The target was a MoaD family protein from the TACK group, with the sequence: MKVKVEYIGHIRNVIGSVKEEEVEIRDNSSIADLLMFLSEKYGEPFKNAIYEKKGTDVKSNYIVTVNGYLLNQLKGIETKLKNGDHVVLLPIVSGG

The starting binder was a nanobody, numbered sequentially along its chain: QLQLQESGPGLVKPSETLSLTCTVSGGSSSSGNYIYGWIRQPPGKGLEWIGHIDNNGNTNYNPSLENRVTISVDTSKNQFSLKLSSVTAADTAVYYCARLDVYPGTPHISEYRGQGTLVTVSS

The predicted pose of the binder on its target:
Amino acid sequence: MKVKVEYIGHIRNVIGSVKEEEVEIRDNSSIADLLMFLSEKYGEPFKNAIYEKKGTDVKSNYIVTVNGYLLNQLKGIETKLKNGDHVVLLPIVSGG
Amino acid sequence: QLQLQESGPGLVKPSETLSLTCTVSGGSSSSGNYIYGWIRQPPGKGLEWIGHIDNNGNTNYNPSLENRVTISVDTSKNQFSLKLSSVTAADTAVYYCARLDVYPGTPHISEYRGQGTLVTVSS
């Protein structure tokens, strides 16, 4: 399936100033699966930007939406994606 | 249209609790989905996220501050607040309140931020 990922804010600096991209992932993938896929695509800079240093918890300053819904209005990081979904990744702020 | 205004004491003594209120006024938003947040900028430094609270009351705090931070909402007054306990000089900063609106069915996000208020921690 294909999903669109939009990047807002300083995360763009980590991934080469990409504003949005279409990502092909396996059917029944979750947000967790998508972030893992992007982490492999962009490497340590992406992982360090989005995950807490311990484990695979998304940093608490990141807002993630799926089709305009906040993750906490869905099933969190385990939210299943569908073909054509639009995911937004937004850090609330970045230091300096 | 939608406006945010910080209010509270500009001077706080060390070891006391910093308490700020943000009043949300003006305009209308068609979004039923939003978060309220607090951000600060210490003198000569970058912006630091403090935490946020969603419209269901779920909080999410900066791990470096989480044991000292409480964010709450008073919907009857269109206000939300920050309490930061046990302050030191390192907590001197310009404090901003913020709101992010999301819109079901679109990727659009609207961001609103107050003008900021300086809080100095000093004896």

All structures and changes in binding described here were computed, not measured.

For the L100→I/I109→P/E111→D variant, predicted affinity fell sharply relative to the starting design. In the binder's CDR3, L100 and I109 had both rested against target L90, while E111 had no lasting contact. The variant could not be placed reliably on the target. Proline may have distorted the loop, although its effect was not isolated.

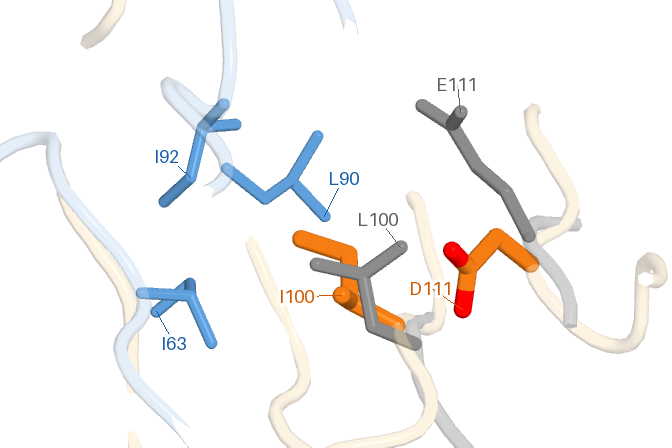
L100→I and E111→D, overlaid on the earlier pose near target I63, L90 and I92, with old side chains gray, new ones orange and target residues blue. The close-ups each come from a single predicted structure, whose polar contacts are dashed; the text follows the consensus of the predictions, so the two can differ.

The CDR1 pair Y34→E/I35→M was predicted to reduce binding greatly. Binder Y34 had grazed target L70 and I35 had lain against target I63, but no dependable complex emerged afterwards. A carboxylate beside this nonpolar patch, or a more flexible side chain within it, could have been responsible.

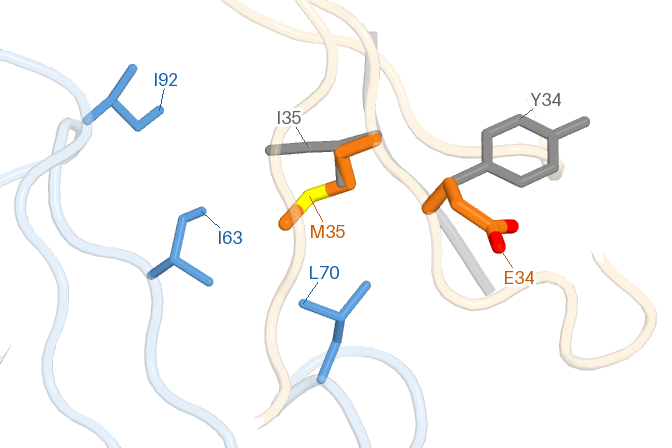
I35→M and Y34→E, overlaid on the earlier pose near target I63, L70 and I92.

Incorporating N58→I/L100→I/E111→I raised predicted affinity, and this variant became the running best. In CDR2, I58 brushed target N72 as asparagine had, and in CDR3, I100 retained the contact with target L90. Binder I111 now just reached L90 as well, although binder Y61 lost its backbone hydrogen bond to target S60. Replacing a charge with a hydrocarbon beside a leucine plausibly helped, but the gain belonged to the substitutions jointly.

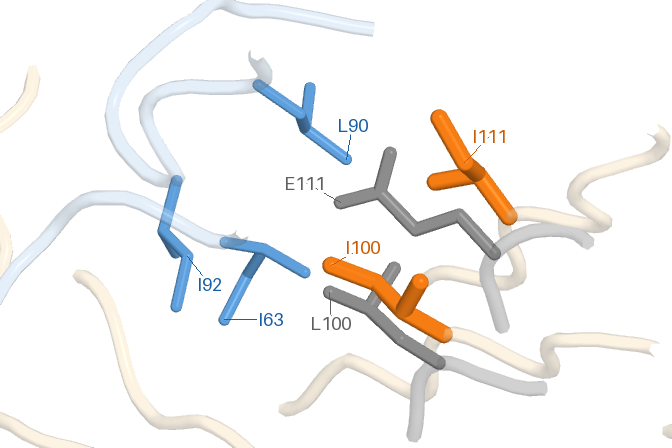
L100→I and E111→I beside target I63, L90 and I92.

With I35→L/P107→G, modelled affinity dropped far below that of the running best. Binder I35 had sat against target I63 and L70, and P107 in CDR3 against target H86. The variant had no trustworthy binding mode, perhaps because glycine loosened the loop or because leucine's different branching fitted the patch poorly.

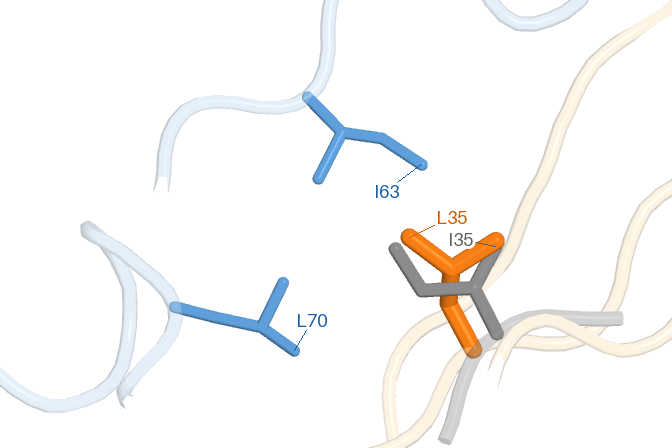
I35→L beside target I63 and L70.

The N33→Y/I35→F/T106→N variant was predicted to bind about as well as the running best and was not retained. Binder position 33 traded a hydrogen bond to target Q73 for packing against target L70, F35 kept isoleucine's partners, and the backbone hydrogen bond at binder position 106 moved from target G68 to N67. Binder I100 gained contact with target I63 and I92, while binder D54 lost its hydrogen bond to target N72. Added nonpolar contact may have offset the polar losses.

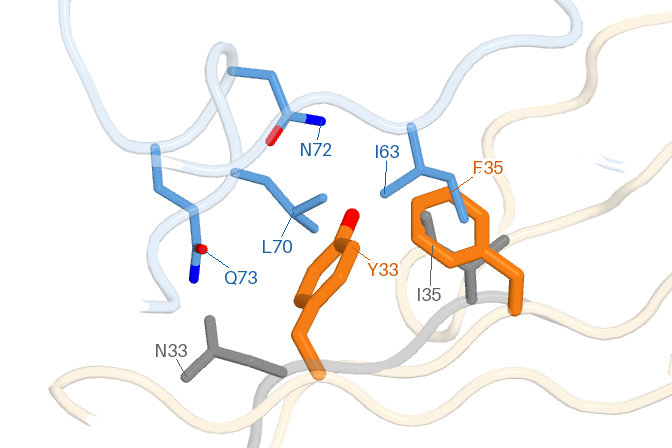
I35→F and N33→Y with target I63, L70, N72 and Q73.

Introducing I35→L/V102→S lowered predicted affinity substantially and left the binder's placement uncertain. V102 in CDR3 had contacted target T65 and L70, sharing the latter with binder I35. A small, polar serine would probably cover that surface poorly, though leucine at position 35 had also featured in an earlier loss.

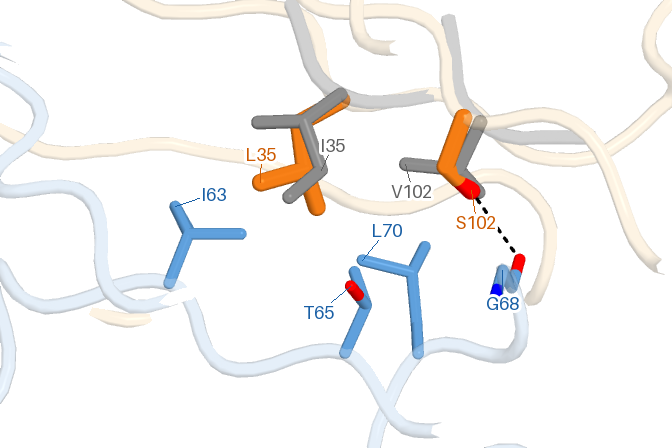
V102→S and I35→L with target I63, T65, G68 and L70.

For Y103→Q/G105→Q, computed affinity fell steeply. In CDR3, Y103 had skimmed target N67 and G68, and G105 had formed a main-chain hydrogen bond with N67. No reliable complex was obtained. Glycine permits backbone angles that other residues disfavor, and this turn may have needed them.

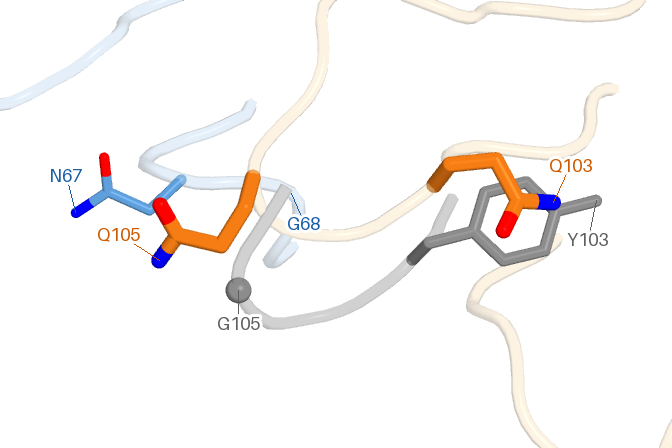
G105→Q and Y103→Q beside target N67 and G68.

The Y103→T/I109→M pair was predicted to weaken binding severely. Binder I109 had lain across the target strand residues V88 and L90, whereas binder Y103 made only glancing contact. With no credible arrangement for the variant, poorer packing by methionine could not be distinguished from a role for tyrosine in supporting the loop.

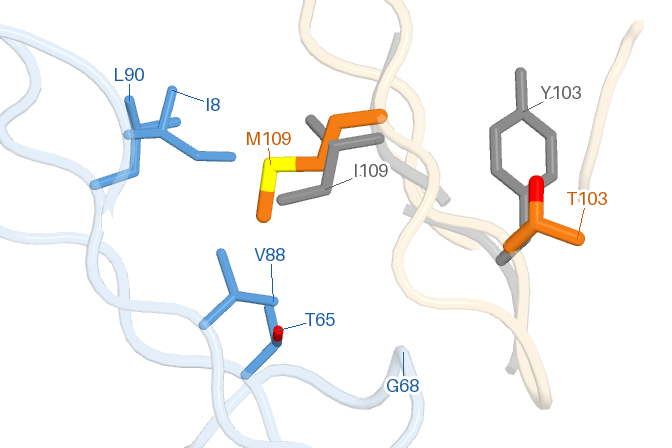
I109→M and Y103→T near target I8, V88 and L90.

Incorporating N55→D alone boosted predicted affinity, and the substitution was carried forward. This CDR2 residue gave up a faint contact with target Q73 and acquired no stable partner, while binder I100 gained packing against target I92. The local contacts did not explain the improvement, which may have been electrostatic or conformational.

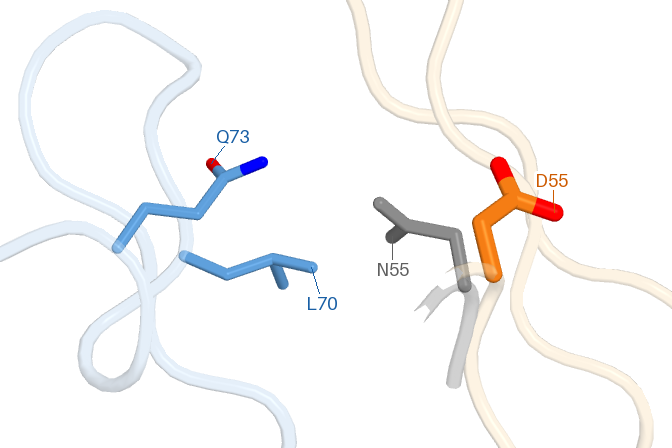
N55→D near target L70 and Q73.

For N60→T/P104→N, predicted affinity sank far below the new running best. Binder T60 still met target S60, and binder N104 still met target Y69. However, binder I100 parted from target I92, and binder V102 from target T65, suggesting that proline's rigidity had helped to position the neighboring CDR3 residues.

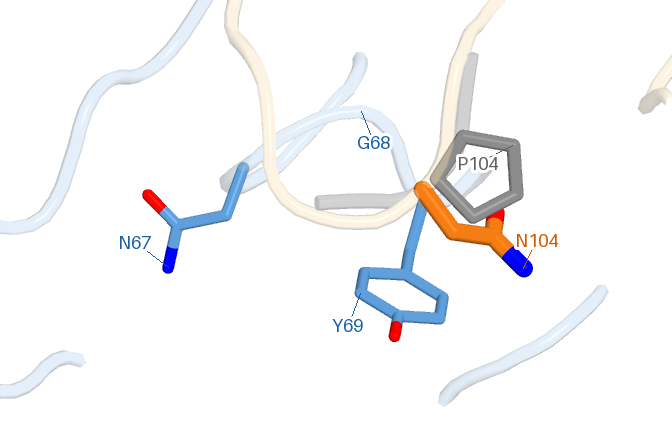
P104→N beside target N67, G68 and Y69.

The single substitution G105→R was predicted to reduce binding greatly. Arginine preserved the main-chain hydrogen bond to target N67, but binder T106 lost its own to target G68, and binder V102 left target T65. A large side chain here apparently disturbed the register between CDR3 and the target loop.

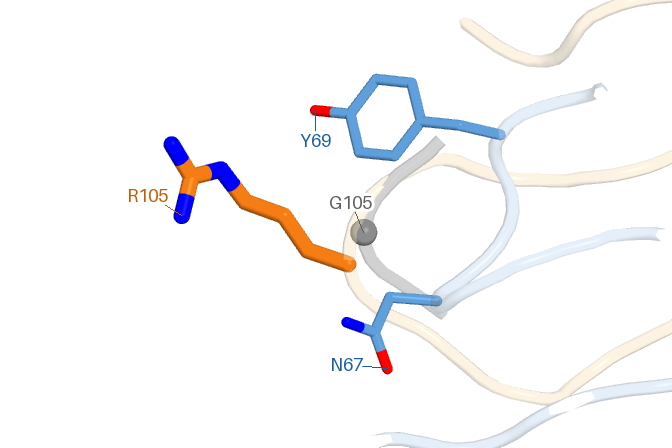
G105→R beside target N67 and Y69.

Introducing Y61→G/Y103→M cut modelled affinity sharply. Binder position 61 remained in marginal contact with target S60, and binder M103 grazed only target G68, while binder V102 shifted from target L70 to G68. The loss was large for such peripheral residues, so either tyrosine may have supported the binder's own conformation.

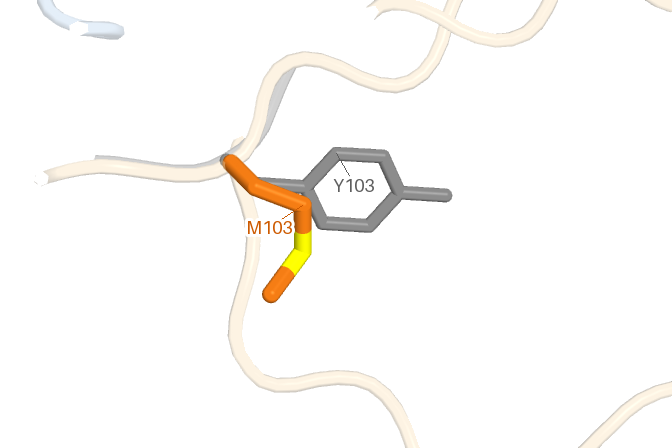
Y103→M, with no target residue close enough to be drawn.

For I100→P/Y103→A/I109→Y, predicted affinity dropped heavily, and no convincing complex was found. Binder I100 had engaged target L90 and I92, and binder I109 target I8, V88 and L90. Proline's backbone constraint or tyrosine's bulk could have disrupted this aliphatic cluster, and the removal of binder Y103 again confounded interpretation.

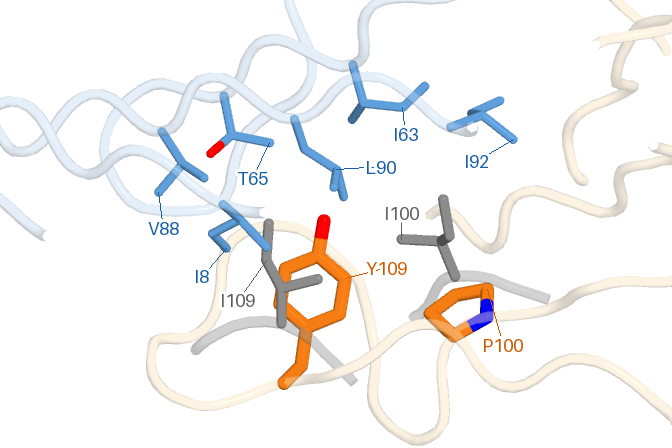
I109→Y and I100→P, overlaid on the earlier pose near target I8, V88, L90 and I92.

The I35→V/P104→A/T106→N variant was predicted to bind far more weakly, with its orientation unresolved. Binder I35 had contacted target I63 and L70, P104 had leaned on target Y69, and T106 had bonded to the backbone of target G68. Valine and alanine offer less nonpolar surface and seemed the likelier causes, since T106→N had appeared in a neutral variant.

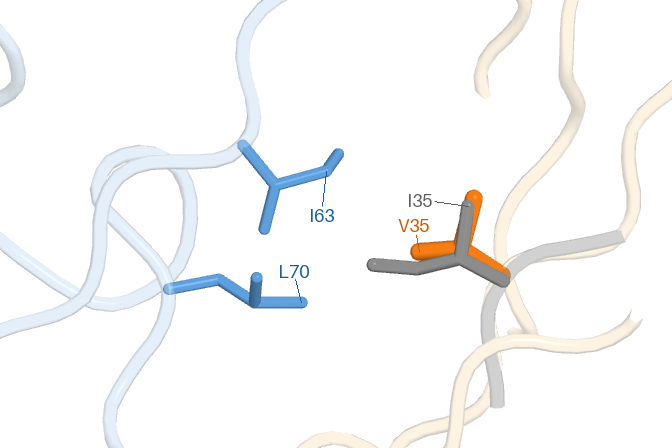
I35→V, overlaid on the earlier pose near target I63 and L70.

Incorporating N33→V/D54→Y increased predicted affinity and gave a new running best. In CDR2, Y54 exchanged aspartate's hydrogen bond to target N72 for packing against target I63 and L70, and binder I58 settled against N72. Binder V33 only skirted target L70 and Q73. Covering the hydrophobic patch with an aromatic ring was probably worth more than the lost bond.

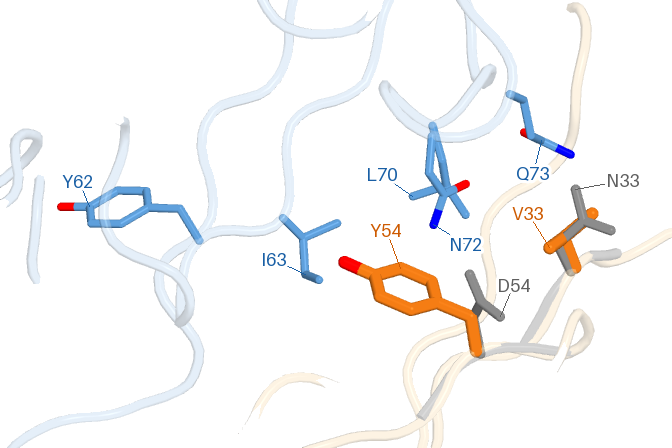
D54→Y and N33→V with target Y62, I63, L70, N72 and Q73.

For Y54→L/N56→R/P107→S, computed affinity fell sharply. Binder L54 touched target L70 and N72 but no longer I63, and binder R56 lost asparagine's slight contact with N72. Binder S107 stayed against target H86, although it may have held the loop less firmly than proline.

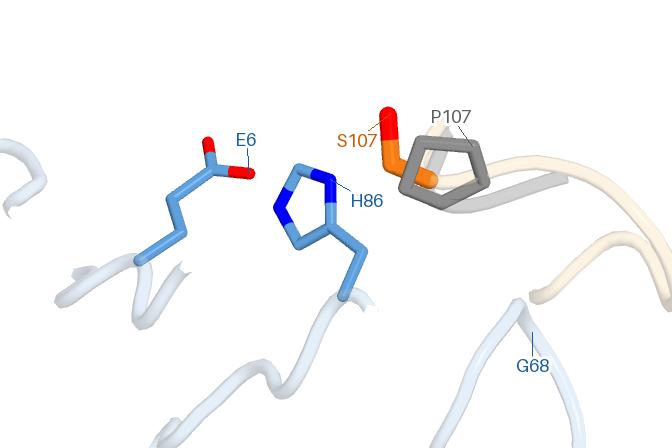
P107→S near target E6, G68 and H86.

On its own, Y54→L was predicted to reduce binding. Leucine kept target L70 but lost target I63, supporting the inference that tyrosine was useful because it spanned both. The decline was milder than in the preceding variant, implying an additional cost from N56→R, P107→S or both.

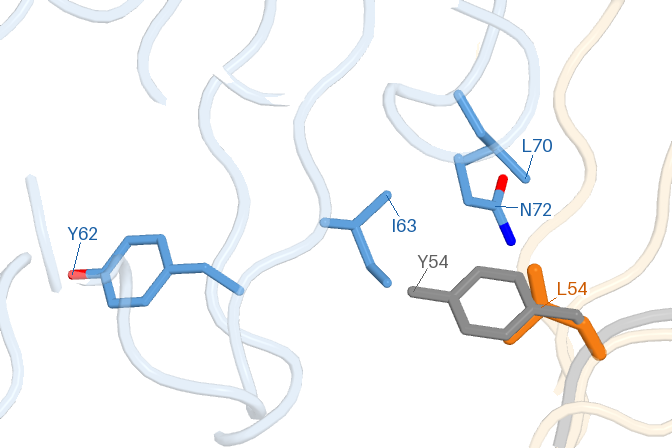
Y54→L with target Y62, I63, L70 and N72.

Introducing H52→N/P107→T/I109→W greatly lowered predicted affinity. In CDR2, N52 retained target I92 but lost target I63, while binder T107 remained against target H86. Binder W109 met target I8 and L90 instead of V88, and binder I100 lost L90, possibly because the bulky indole displaced it.

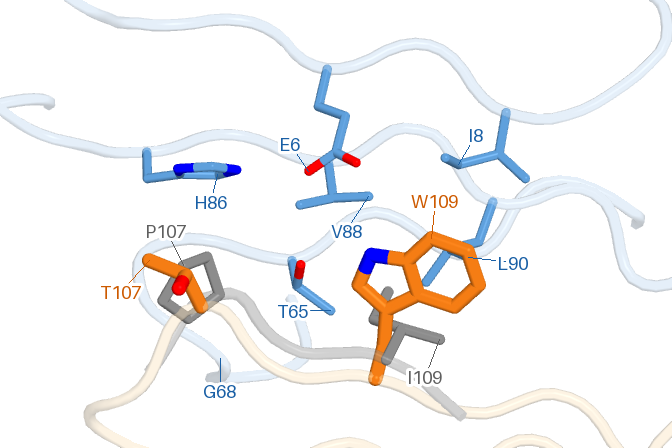
I109→W and P107→T near target I8, H86, V88 and L90.

For I100→L/I111→D, predicted affinity fell far below the running best. Binder L100 held target L90 but not I92, and binder D111 lost the packing that isoleucine had made against L90. This approximately reversed part of an earlier gain, consistent with a preference for isoleucine over an acidic residue beside this hydrophobic surface.

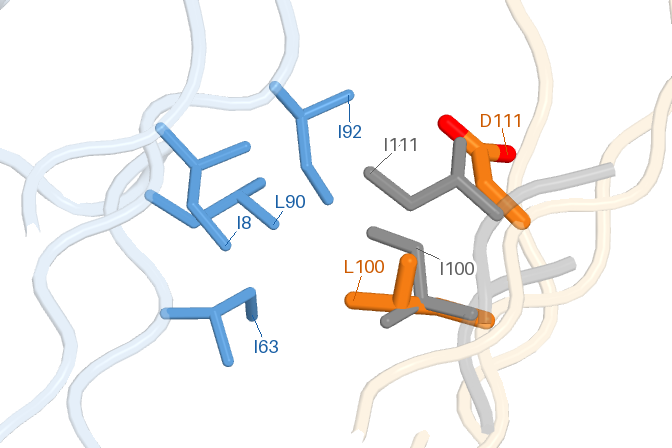
I100→L and I111→D with target I8, I63, L90 and I92.

The best design overall carried N33→V/D54→Y/N55→D/N58→I/L100→I/E111→I and was predicted to bind far better than the starting nanobody, through a confidently modelled interface. Its sequence was: QLQLQESGPGLVKPSETLSLTCTVSGGSSSSGVYIYGWIRQPPGKGLEWIGHIYDNGITNYNPSLENRVTISVDTSKNQFSLKLSSVTAADTAVYYCARIDVYPGTPHISIYRGQGTLVTVSS

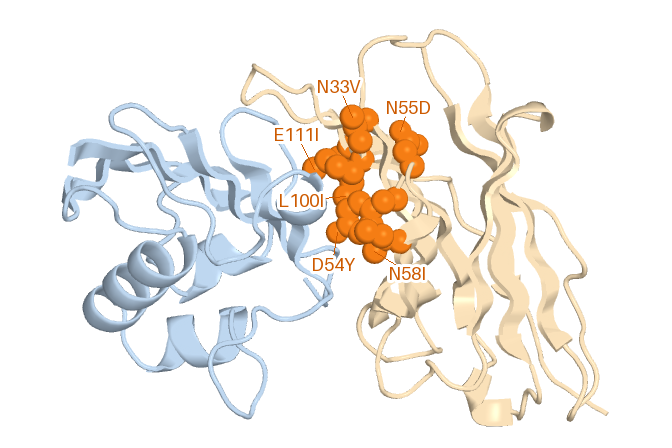
The final complex, with the target pale blue, the binder pale orange and side chains that differ from the start as orange spheres.

Taken together, the predictions favored nonpolar coverage of target I63, L70, V88, L90 and I92. Binder I35 and an aromatic Y54 bridged target I63 and L70, flanked by binder H52 and V102, while isoleucines at binder positions 100, 109 and 111 covered target V88, L90 and I92. Framework W49 and CDR2 N60 held the target loop around S60, and aspartate was preferred to asparagine at binder position 55 despite lacking a steady contact. The models also favored a CDR3 whose backbone paired with target N67 and G68, with glycine at binder position 105 and prolines at 104 and 107 against target Y69 and H86. They most directly disfavored arginine at binder position 105 and leucine in place of Y54. On the less certain evidence of combined substitutions, they also argued against replacing binder Y103 or either proline, introducing proline at 100 or 109, placing an aromatic residue at 109, or putting a negative charge at 111.